The target was a bacterial protein tyrosine phosphatase, or possibly one domain of it. The site was a largely helical surface with adjoining loops, addressed by an 80-residue minibinder.

Target sequence: MPTKLLFVCSRNRKRSLTAEHVFAHEPHYAVRSAGTEAGARTKLTPGLLGWADVVFVMEIKHRDWIQRRYSDLVANKPLVNLLVADNYACMDEELVDILISRVTTYLSEP

Starting binder sequence: DKKLRKLIKKHKKKIRKLKKEYGFSKETKKLIKKANDEFIKEVEALGYTVKRIEFEEDGVIELLLIYDKKGRIVSAILNQ

Modelled complex:
Amino acid sequence: MPTKLLFVCSRNRKRSLTAEHVFAHEPHYAVRSAGTEAGARTKLTPGLLGWADVVFVMEIKHRDWIQRRYSDLVANKPLVNLLVADNYACMDEELVDILISRVTTYLSEP
Amino acid sequence: DKKLRKLIKKHKKKIRKLKKEYGFSKETKKLIKKANDEFIKEVEALGYTVKRIEFEEDGVIELLLIYDKKGRIVSAILNQ
Repeated sequence: MPTKLLFVCSRNRKRSLTAEHVFAHEPHYAVRSAGTEAGARTKLTPGLLGWADVVFVMEIKHRDWIQRRYSDLVANKPLVNLLVADNYACMDEELVDILISRVTTYLSEP
Repeated sequence: DKKLRKLIKKHKKKIRKLKKEYGFSKETKKLIKKANDEFIKEVEALGYTVKRIEFEEDGVIELLLIYDKKGRIVSAILNQ
């Protein structure tokens, strides 16, 4: 069974969508992305949070948003802040480098 | 890695210039496809492996996943 990764930012048009593009084609992952704001490309739902094995967020405010609304759904799974500011277009090469580095570092830790 | 970054920047600039000069015509799509093919050959010549994923917005738009010799992902590009 692949490890289920959920990437979350505000609107799901740049940071979290980039992460989905990068990782969704790796055979050991199942990958989805969402946004916290109304009008996001894909709106974050409790169903997505329940589906995920690991939730990656881009900023502390996204972690706080999830914990405020759905603390039960994330109490027993990692909710990891990647510390990626809203400074990048979708698929920006610096953004891709940061996401590869930080996500793979986390996933390779014992 | 510096060489790969340079090549990616050059390629993105070339695609942007093609779109600006020729718009979204059949001819532009042909030129972009040729530029993508040439870019992939240049990346492979540096010793990387490229996986091509056709994006759902037609055959001109491709996601390129770039791997090092050990099969680790090192970059990704969406050719728009």

On the target, the site included Leu17, His21, Val22 and Phe23 in one helical stretch, followed by loop residues His25 and Glu26. Farther along the chain, a loop bearing Cys90 and Met91 led into a helical face with Glu93, Val96, Asp97, Ile100, Thr104, Leu107 and Ser108. All structures and outcomes here came from computed predictions, and no affinity was measured. Each design was compared with the parent sequence, the best one up to that point, and all mutations were in the binder.

Ser75Val replaced a third-strand serine that grazed the target's Val96 and Ile100. Predicted binding was greatly reduced. No reliable complex was obtained, possibly because the branched valine needed more room than this position offered.

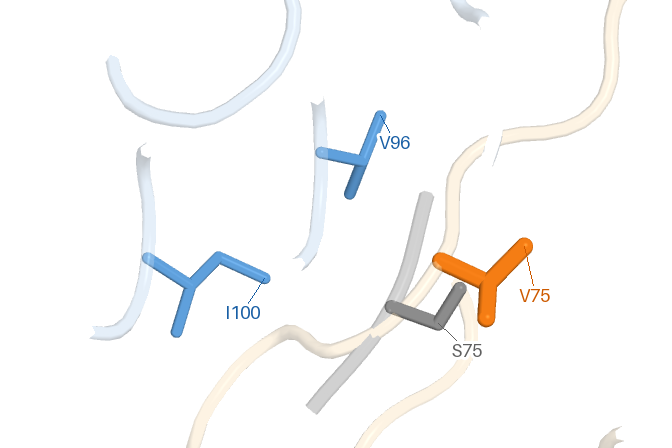
Ser75Val overlaid on the parent's pose near target Val96 and Ile100, with the old side chain gray, the new one orange and target residues blue. In every panel, a dashed line is a polar contact in that particular model; the text goes by what most predictions agree on, which may be fewer bonds.

Leu65Thr altered a second-strand leucine that lay against the target's His25. Predicted affinity fell sharply, and the binder could not be placed with confidence. The shorter, more polar threonine probably supplied too little nonpolar surface to cover the histidine ring.

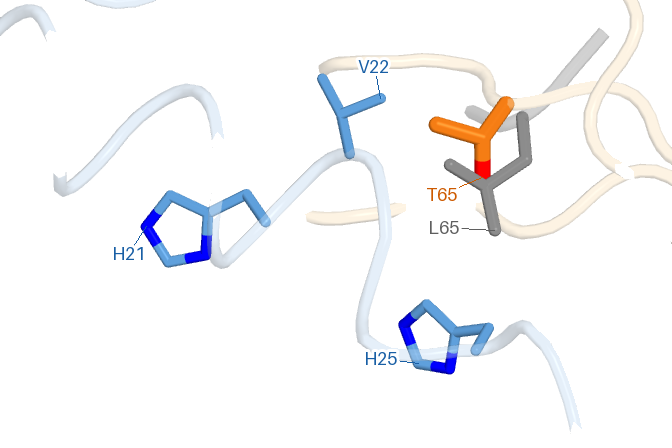
Leu65Thr with target His21, Val22 and His25.

In Lys12Arg+Phe55Met, the original first-helix lysine had a salt bridge to target Glu93 and a hydrogen bond to the Met91 backbone, while the loop phenylalanine rested on target His21. Predicted binding was improved, and this became the parent sequence. Arg12 kept only the hydrogen bond and Met55 just brushed His21, so the contacts did not explain the gain, and neither mutation could be credited alone.

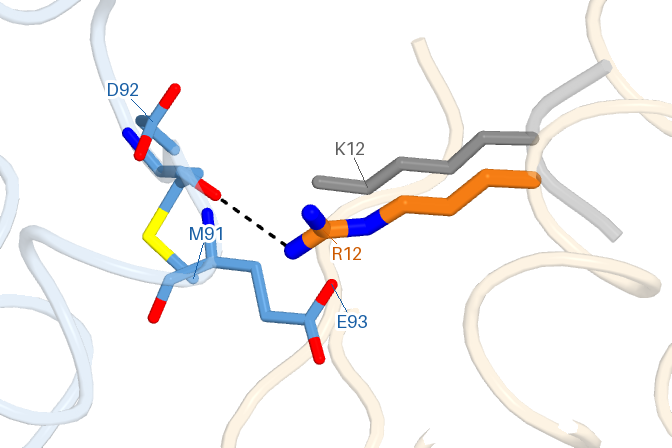
Lys12Arg with target Met91, Asp92 and Glu93.

Asp58Phe changed a loop aspartate that had no persistent contact with the target. Predicted affinity rose, and the mutation was carried forward. Phe58 packed against target Cys90 and Met91, and the binder shifted. Arg12 gained a salt bridge to target Asp97, and Met55 settled against His21 and Met91. In exchange, binder Leu63 left His21, Ile73 left Val22, and Tyr67 lost its hydrogen bond to Glu26. An aromatic ring probably suited the nonpolar, sulfur-containing patch better than a carboxylate did.

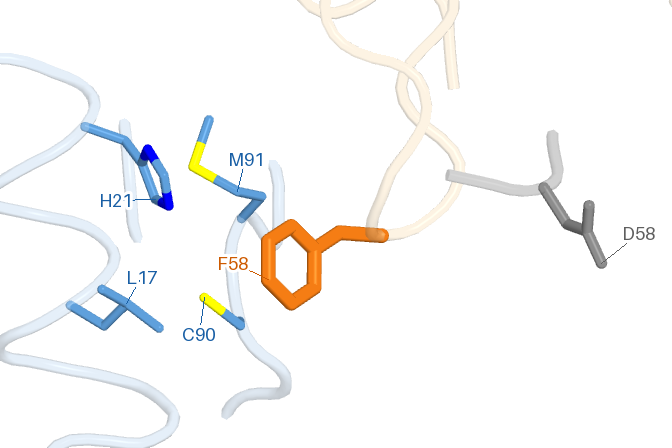
Asp58Phe with target Leu17, His21, Cys90 and Met91, the old binder being overlaid on the new pose.

Lys51Leu+Leu63Val+Leu78Ala combined mutations in two strands and a loop. Lys51 had hydrogen-bonded to the target's His25 backbone, Leu63 had touched Met91, and Leu78 had touched Met91, Glu93 and Val96. The combination reduced predicted binding. Leu51 lay against His25 without the hydrogen bond, while Val63 and Ala78 reached only Met91. Binder Phe58 lost Met91, Gln80 moved its hydrogen bond from the target's Glu93 backbone to that of Cys90, and the Ile73 backbone gained one to target Glu26. Thinner packing around Met91 and Val96 was a plausible cause, though no mutation was isolated.

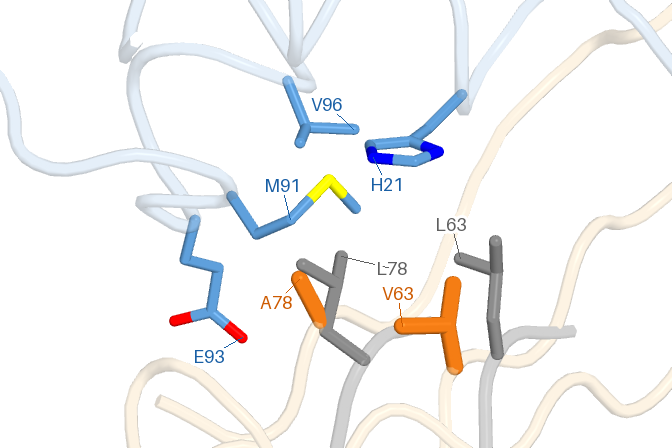
Leu78Ala and Leu63Val with target His21, Met91, Glu93 and Val96.

Phe58Tyr+Ile73Pro+Ala76Thr was tested next. Phe58 had covered target Cys90 and Met91, and third-strand Ala76 had lightly touched Val96, Asp97 and Ile100. Loop residue Ile73 had packed against target Phe23 and Ile100, with its backbone hydrogen-bonded to Thr104. A large fall in predicted affinity followed, with no dependable pose. Proline may have distorted the loop, threonine may have crowded the target helix, or the tyrosine hydroxyl may have been poorly accommodated; these effects could not be separated.

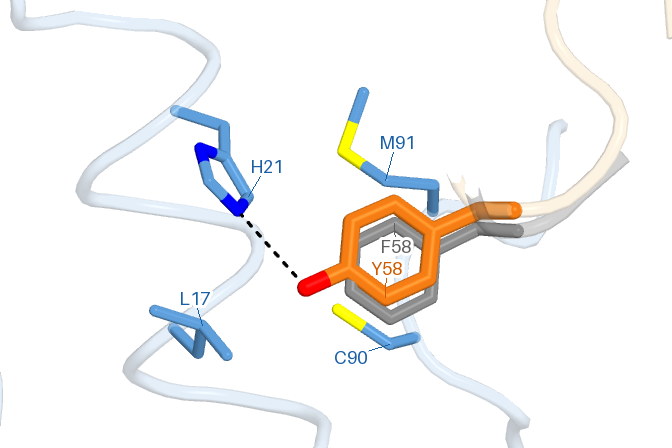
Phe58Tyr with target Leu17, His21, Cys90 and Met91.

Ile73Leu exchanged the isoleucine that contacted target Phe23, Ile100 and Thr104 for its isomer. This improved predicted binding and gave a new parent sequence. Leu73 retained those interactions, including the backbone hydrogen bond, and also reached target Val22. Branching one carbon farther from the backbone probably let it fill this hydrophobic patch more fully.

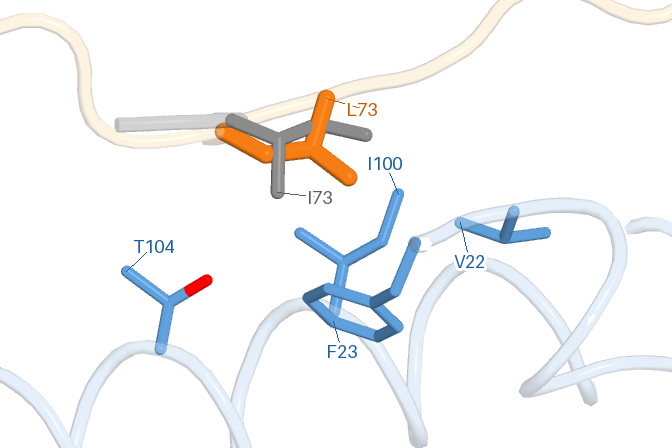
Ile73Leu with target Val22, Phe23, Ile100 and Thr104.

Lys51Phe+Leu78Ile replaced the lysine bonded to the target's His25 backbone and the leucine lying on Met91 and Val96. Predicted affinity fell. Phe51 made no lasting contact, whereas Ile78 kept both partners. Binder Phe58 gained target Leu17, and Gln80 lost a hydrogen bond to the Met91 backbone. The missing hydrogen bonds or the altered shape at position 78 may have contributed.

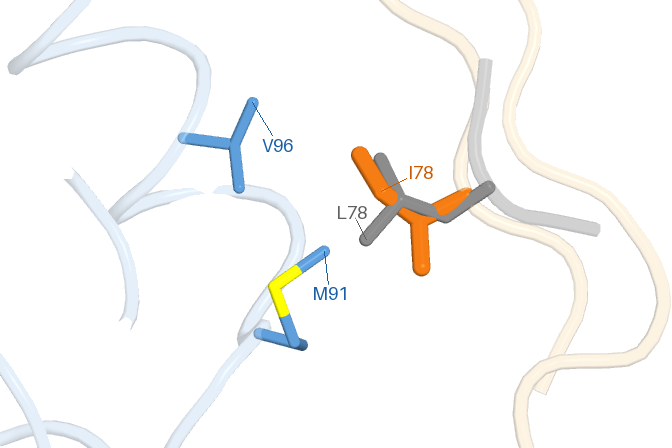
Leu78Ile with target Met91 and Val96.

Gln80Ser shortened the binder's C-terminal residue, which had hydrogen-bonded to the target's Met91 backbone. The reduction in predicted binding was large. Ser80 no longer engaged the target, and the backbone hydrogen bond from binder Leu73 to target Thr104 also disappeared. Serine was probably too short to reach the loop, and the distant loss suggested a wider disturbance of the fit.

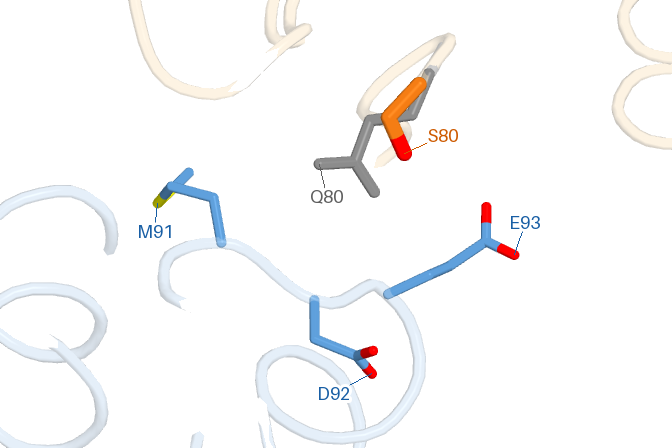
Gln80Ser with target Met91, Asp92 and Glu93.

Val74Leu lengthened a third-strand residue at the edge of target Ile100. Predicted binding was reduced. Leu74 still only skimmed Ile100, while neighboring Leu73 lost its contact with target Val22 and its hydrogen bond to Thr104. The extra bulk appeared to unsettle that neighbor without adding useful packing.

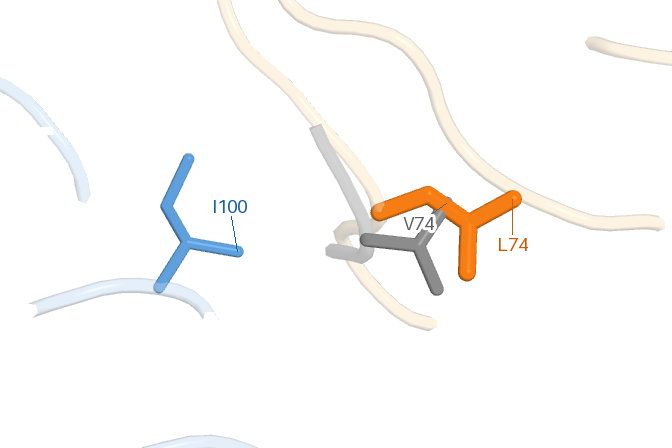
Val74Leu with target Ile100.

Ala76Trp put a bulky ring in place of the methyl group that faced target Val96, Asp97 and Ile100. Predicted affinity dropped steeply, and no convincing complex emerged. The alanine's light contacts probably reflected a narrow gap between binder strand and target helix, with no room for an indole.

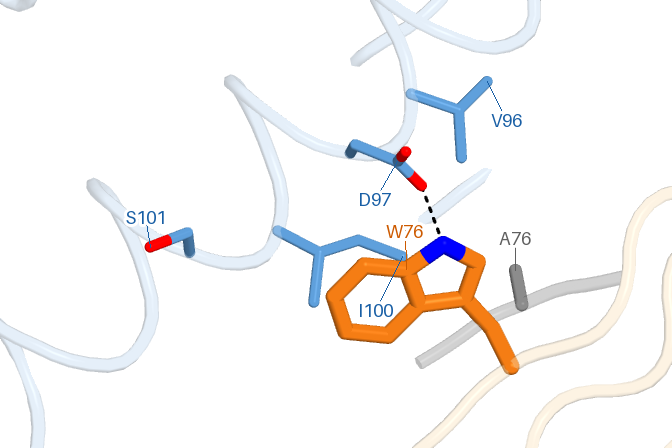
Ala76Trp with target Val96, Asp97, Ile100 and Ser101.

In Phe24Arg+Arg72Phe+Ser75Ala, loop residue Phe24 had made no regular target contact, loop residue Arg72 had grazed target Thr104 and Ser108, and Ser75 had grazed Ile100. Predicted affinity rose, and all three mutations entered the parent sequence. Phe72 packed against Thr104, Leu107 and Ser108, while Arg24 stayed out of the interface and Ala75 remained in light contact with Ile100. The ring's coverage of the helix was the most visible change, but its contribution was not tested separately.

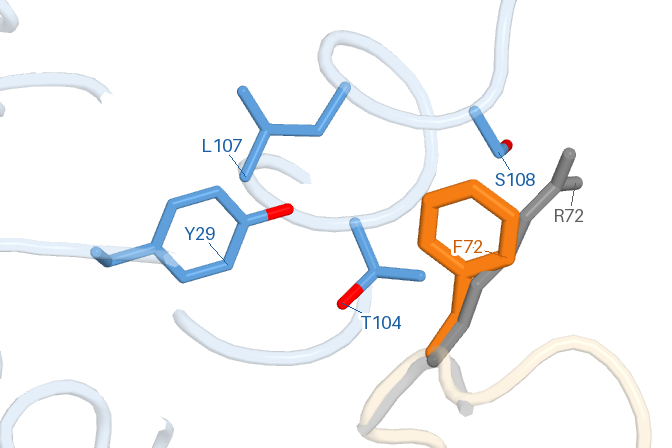
Arg72Phe with target Tyr29, Thr104, Leu107 and Ser108.

Phe72Tyr added a hydroxyl to the ring lying on target Thr104, Leu107 and Ser108. Predicted binding was essentially unchanged, so phenylalanine was retained. Tyr72 had the same partners, suggesting that the ring supplied the packing and the hydroxyl mattered little.

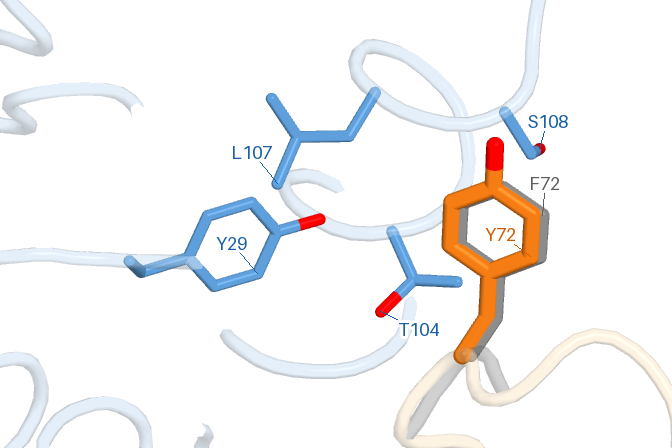
Phe72Tyr with target Tyr29, Thr104, Leu107 and Ser108.

Lys13Arg altered a first-helix residue with no stable target contact. Predicted affinity held about level, and the parent sequence was kept. Arg13 preserved the charge and likewise found no partner on the target.

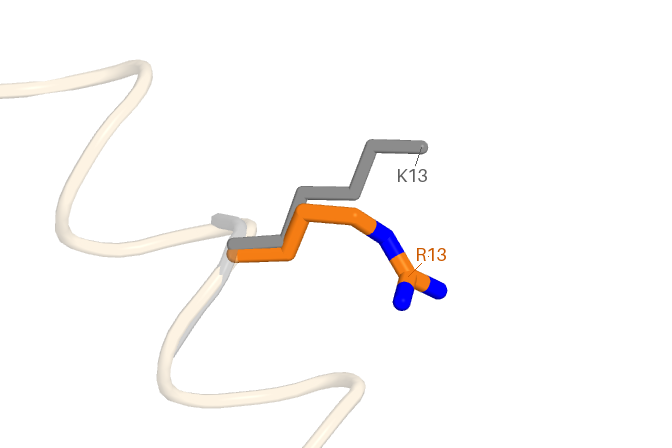
Lys13Arg, with no target residue near enough to be drawn.

Lys19Phe replaced another first-helix lysine that lay outside the interface. It made no appreciable difference to predicted binding and was not adopted. Phe19 was apparently too far from the target for its ring to pack there.

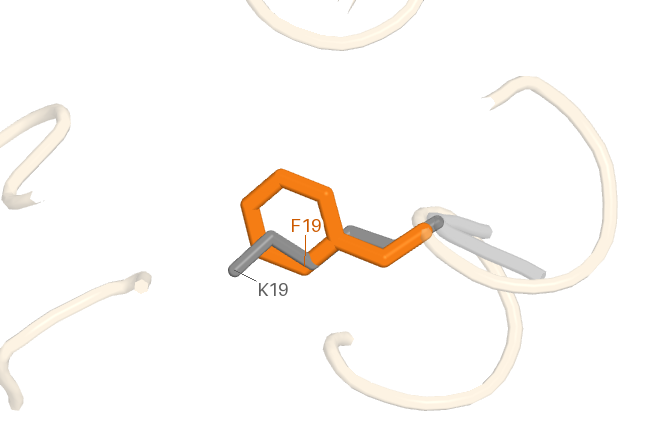
Lys19Phe, with no target residue within drawing range.

Arg12Thr+Gln80Met changed two polar contacts. Arg12 had lain against target Glu93 and formed salt bridges with it and Asp97, and Gln80 had bonded to the Met91 backbone. Predicted affinity fell. Thr12 lost touch with the target and Met80 only brushed Met91 and Glu93, although binder Leu78 gained contact with Glu93. Loss of charge pairing at this acidic patch was a likely contributor, but the two mutations were confounded.

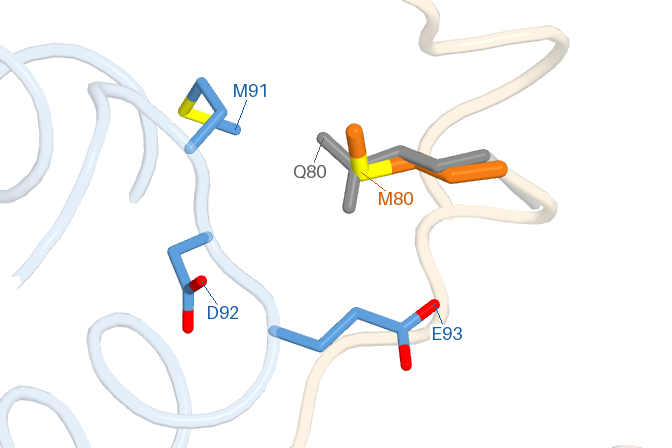
Gln80Met with target Met91, Asp92 and Glu93.

Asp37Ala removed a charge from the binder's second helix, at a position without sustained target contact. Predicted binding stayed about the same, as did the parent sequence. Ala37 also remained clear of the interface.

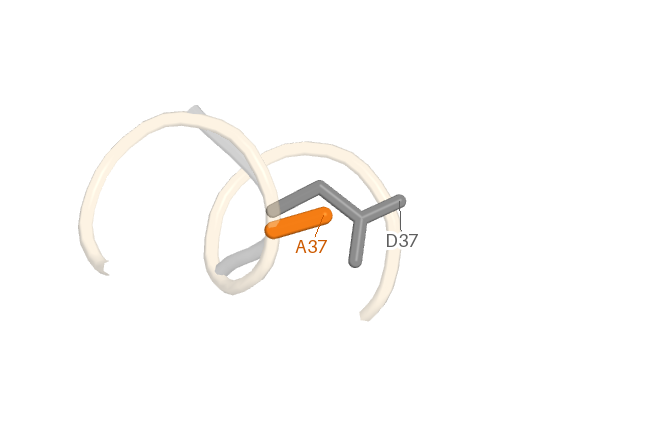
Asp37Ala, with no target residue close enough to be shown.

Ala76Gln introduced a longer, polar side chain where alanine had skimmed target Val96, Asp97 and Ile100. Predicted binding was strongly reduced. Gln76 nevertheless packed against Val96 and Ile100 and hydrogen-bonded to Asp97. Binder Leu65 gained target Val22, but Leu78 traded Val96 for Glu93, and Arg12 stopped packing against Glu93. Together with the tryptophan result, this suggested that enlarging position 76 disturbed the surrounding fit, even when the side chain found partners of its own.

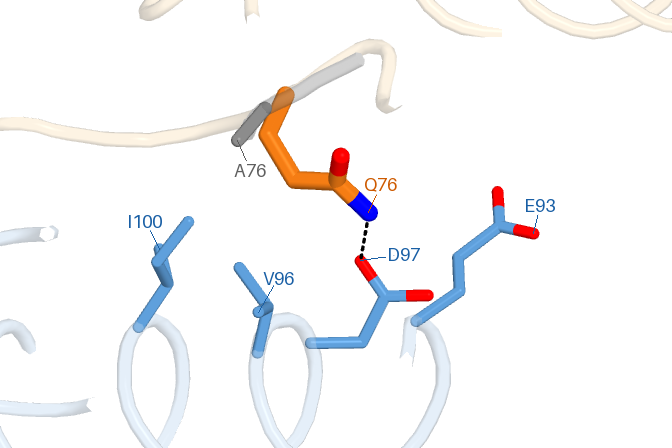
Ala76Gln with target Glu93, Val96, Asp97 and Ile100.

Tyr67Arg replaced a second-strand tyrosine that rested on target Glu26. Predicted affinity neither rose nor fell appreciably, and tyrosine was kept. Arg67 preserved the packing and added a salt bridge to Glu26 and a hydrogen bond to the His25 backbone. Binder Glu57 gained a hydrogen bond to target His21, and Phe58 moved from His21 to Leu17, while Lys51 and Gln80 lost their hydrogen bonds to the target backbone. The gains and losses may have cancelled, and neither lost bond appeared indispensable in itself.

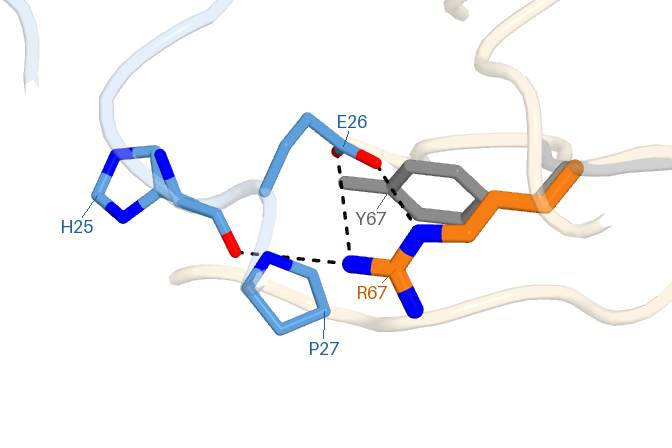
Tyr67Arg with target His25, Glu26 and Pro27.

The best design overall was Lys12Arg+Phe24Arg+Phe55Met+Asp58Phe+Arg72Phe+Ile73Leu+Ser75Ala. Its predicted binding was greatly improved over the start, and its interface was modelled with confidence.

Final binder sequence: DKKLRKLIKKHRKKIRKLKKEYGRSKETKKLIKKANDEFIKEVEALGYTVKRIEMEEFGVIELLLIYDKKGFLVAAILNQ

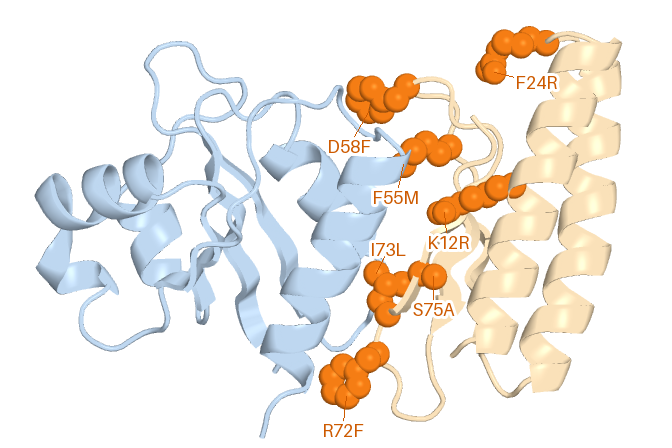
The final complex, with the target pale blue, the binder pale orange and side chains that differ from the start shown as orange spheres.

The predictions favored broad nonpolar coverage of this target. Its His21, Cys90 and Met91 were covered by binder Phe58, with Met55, Val60 and Leu78 also gathered around Met91 and Leu78 extending to Val96. The patch of target Val22, Phe23 and Ile100 suited leucine at binder position 73 better than isoleucine, with the backbone hydrogen-bonded to Thr104. The adjoining Thr104, Leu107 and Ser108 accepted phenylalanine or tyrosine at position 72. Target His25 was covered by binder Ile53 and Leu65, and Glu26 accepted tyrosine or arginine at position 67.

Among polar contacts, the favored design paired binder Arg12 with target Glu93 and Asp97, and used the long side chains of Lys51 and Gln80 to reach the backbone at His25 and Met91. The predictions also favored keeping the strand beside target Ile100 compact, with valine at 74 and alanine at 75 and 76. They argued against added bulk along that strand, threonine at 65 and serine at 80, and showed no benefit from isolated mutations away from the interface.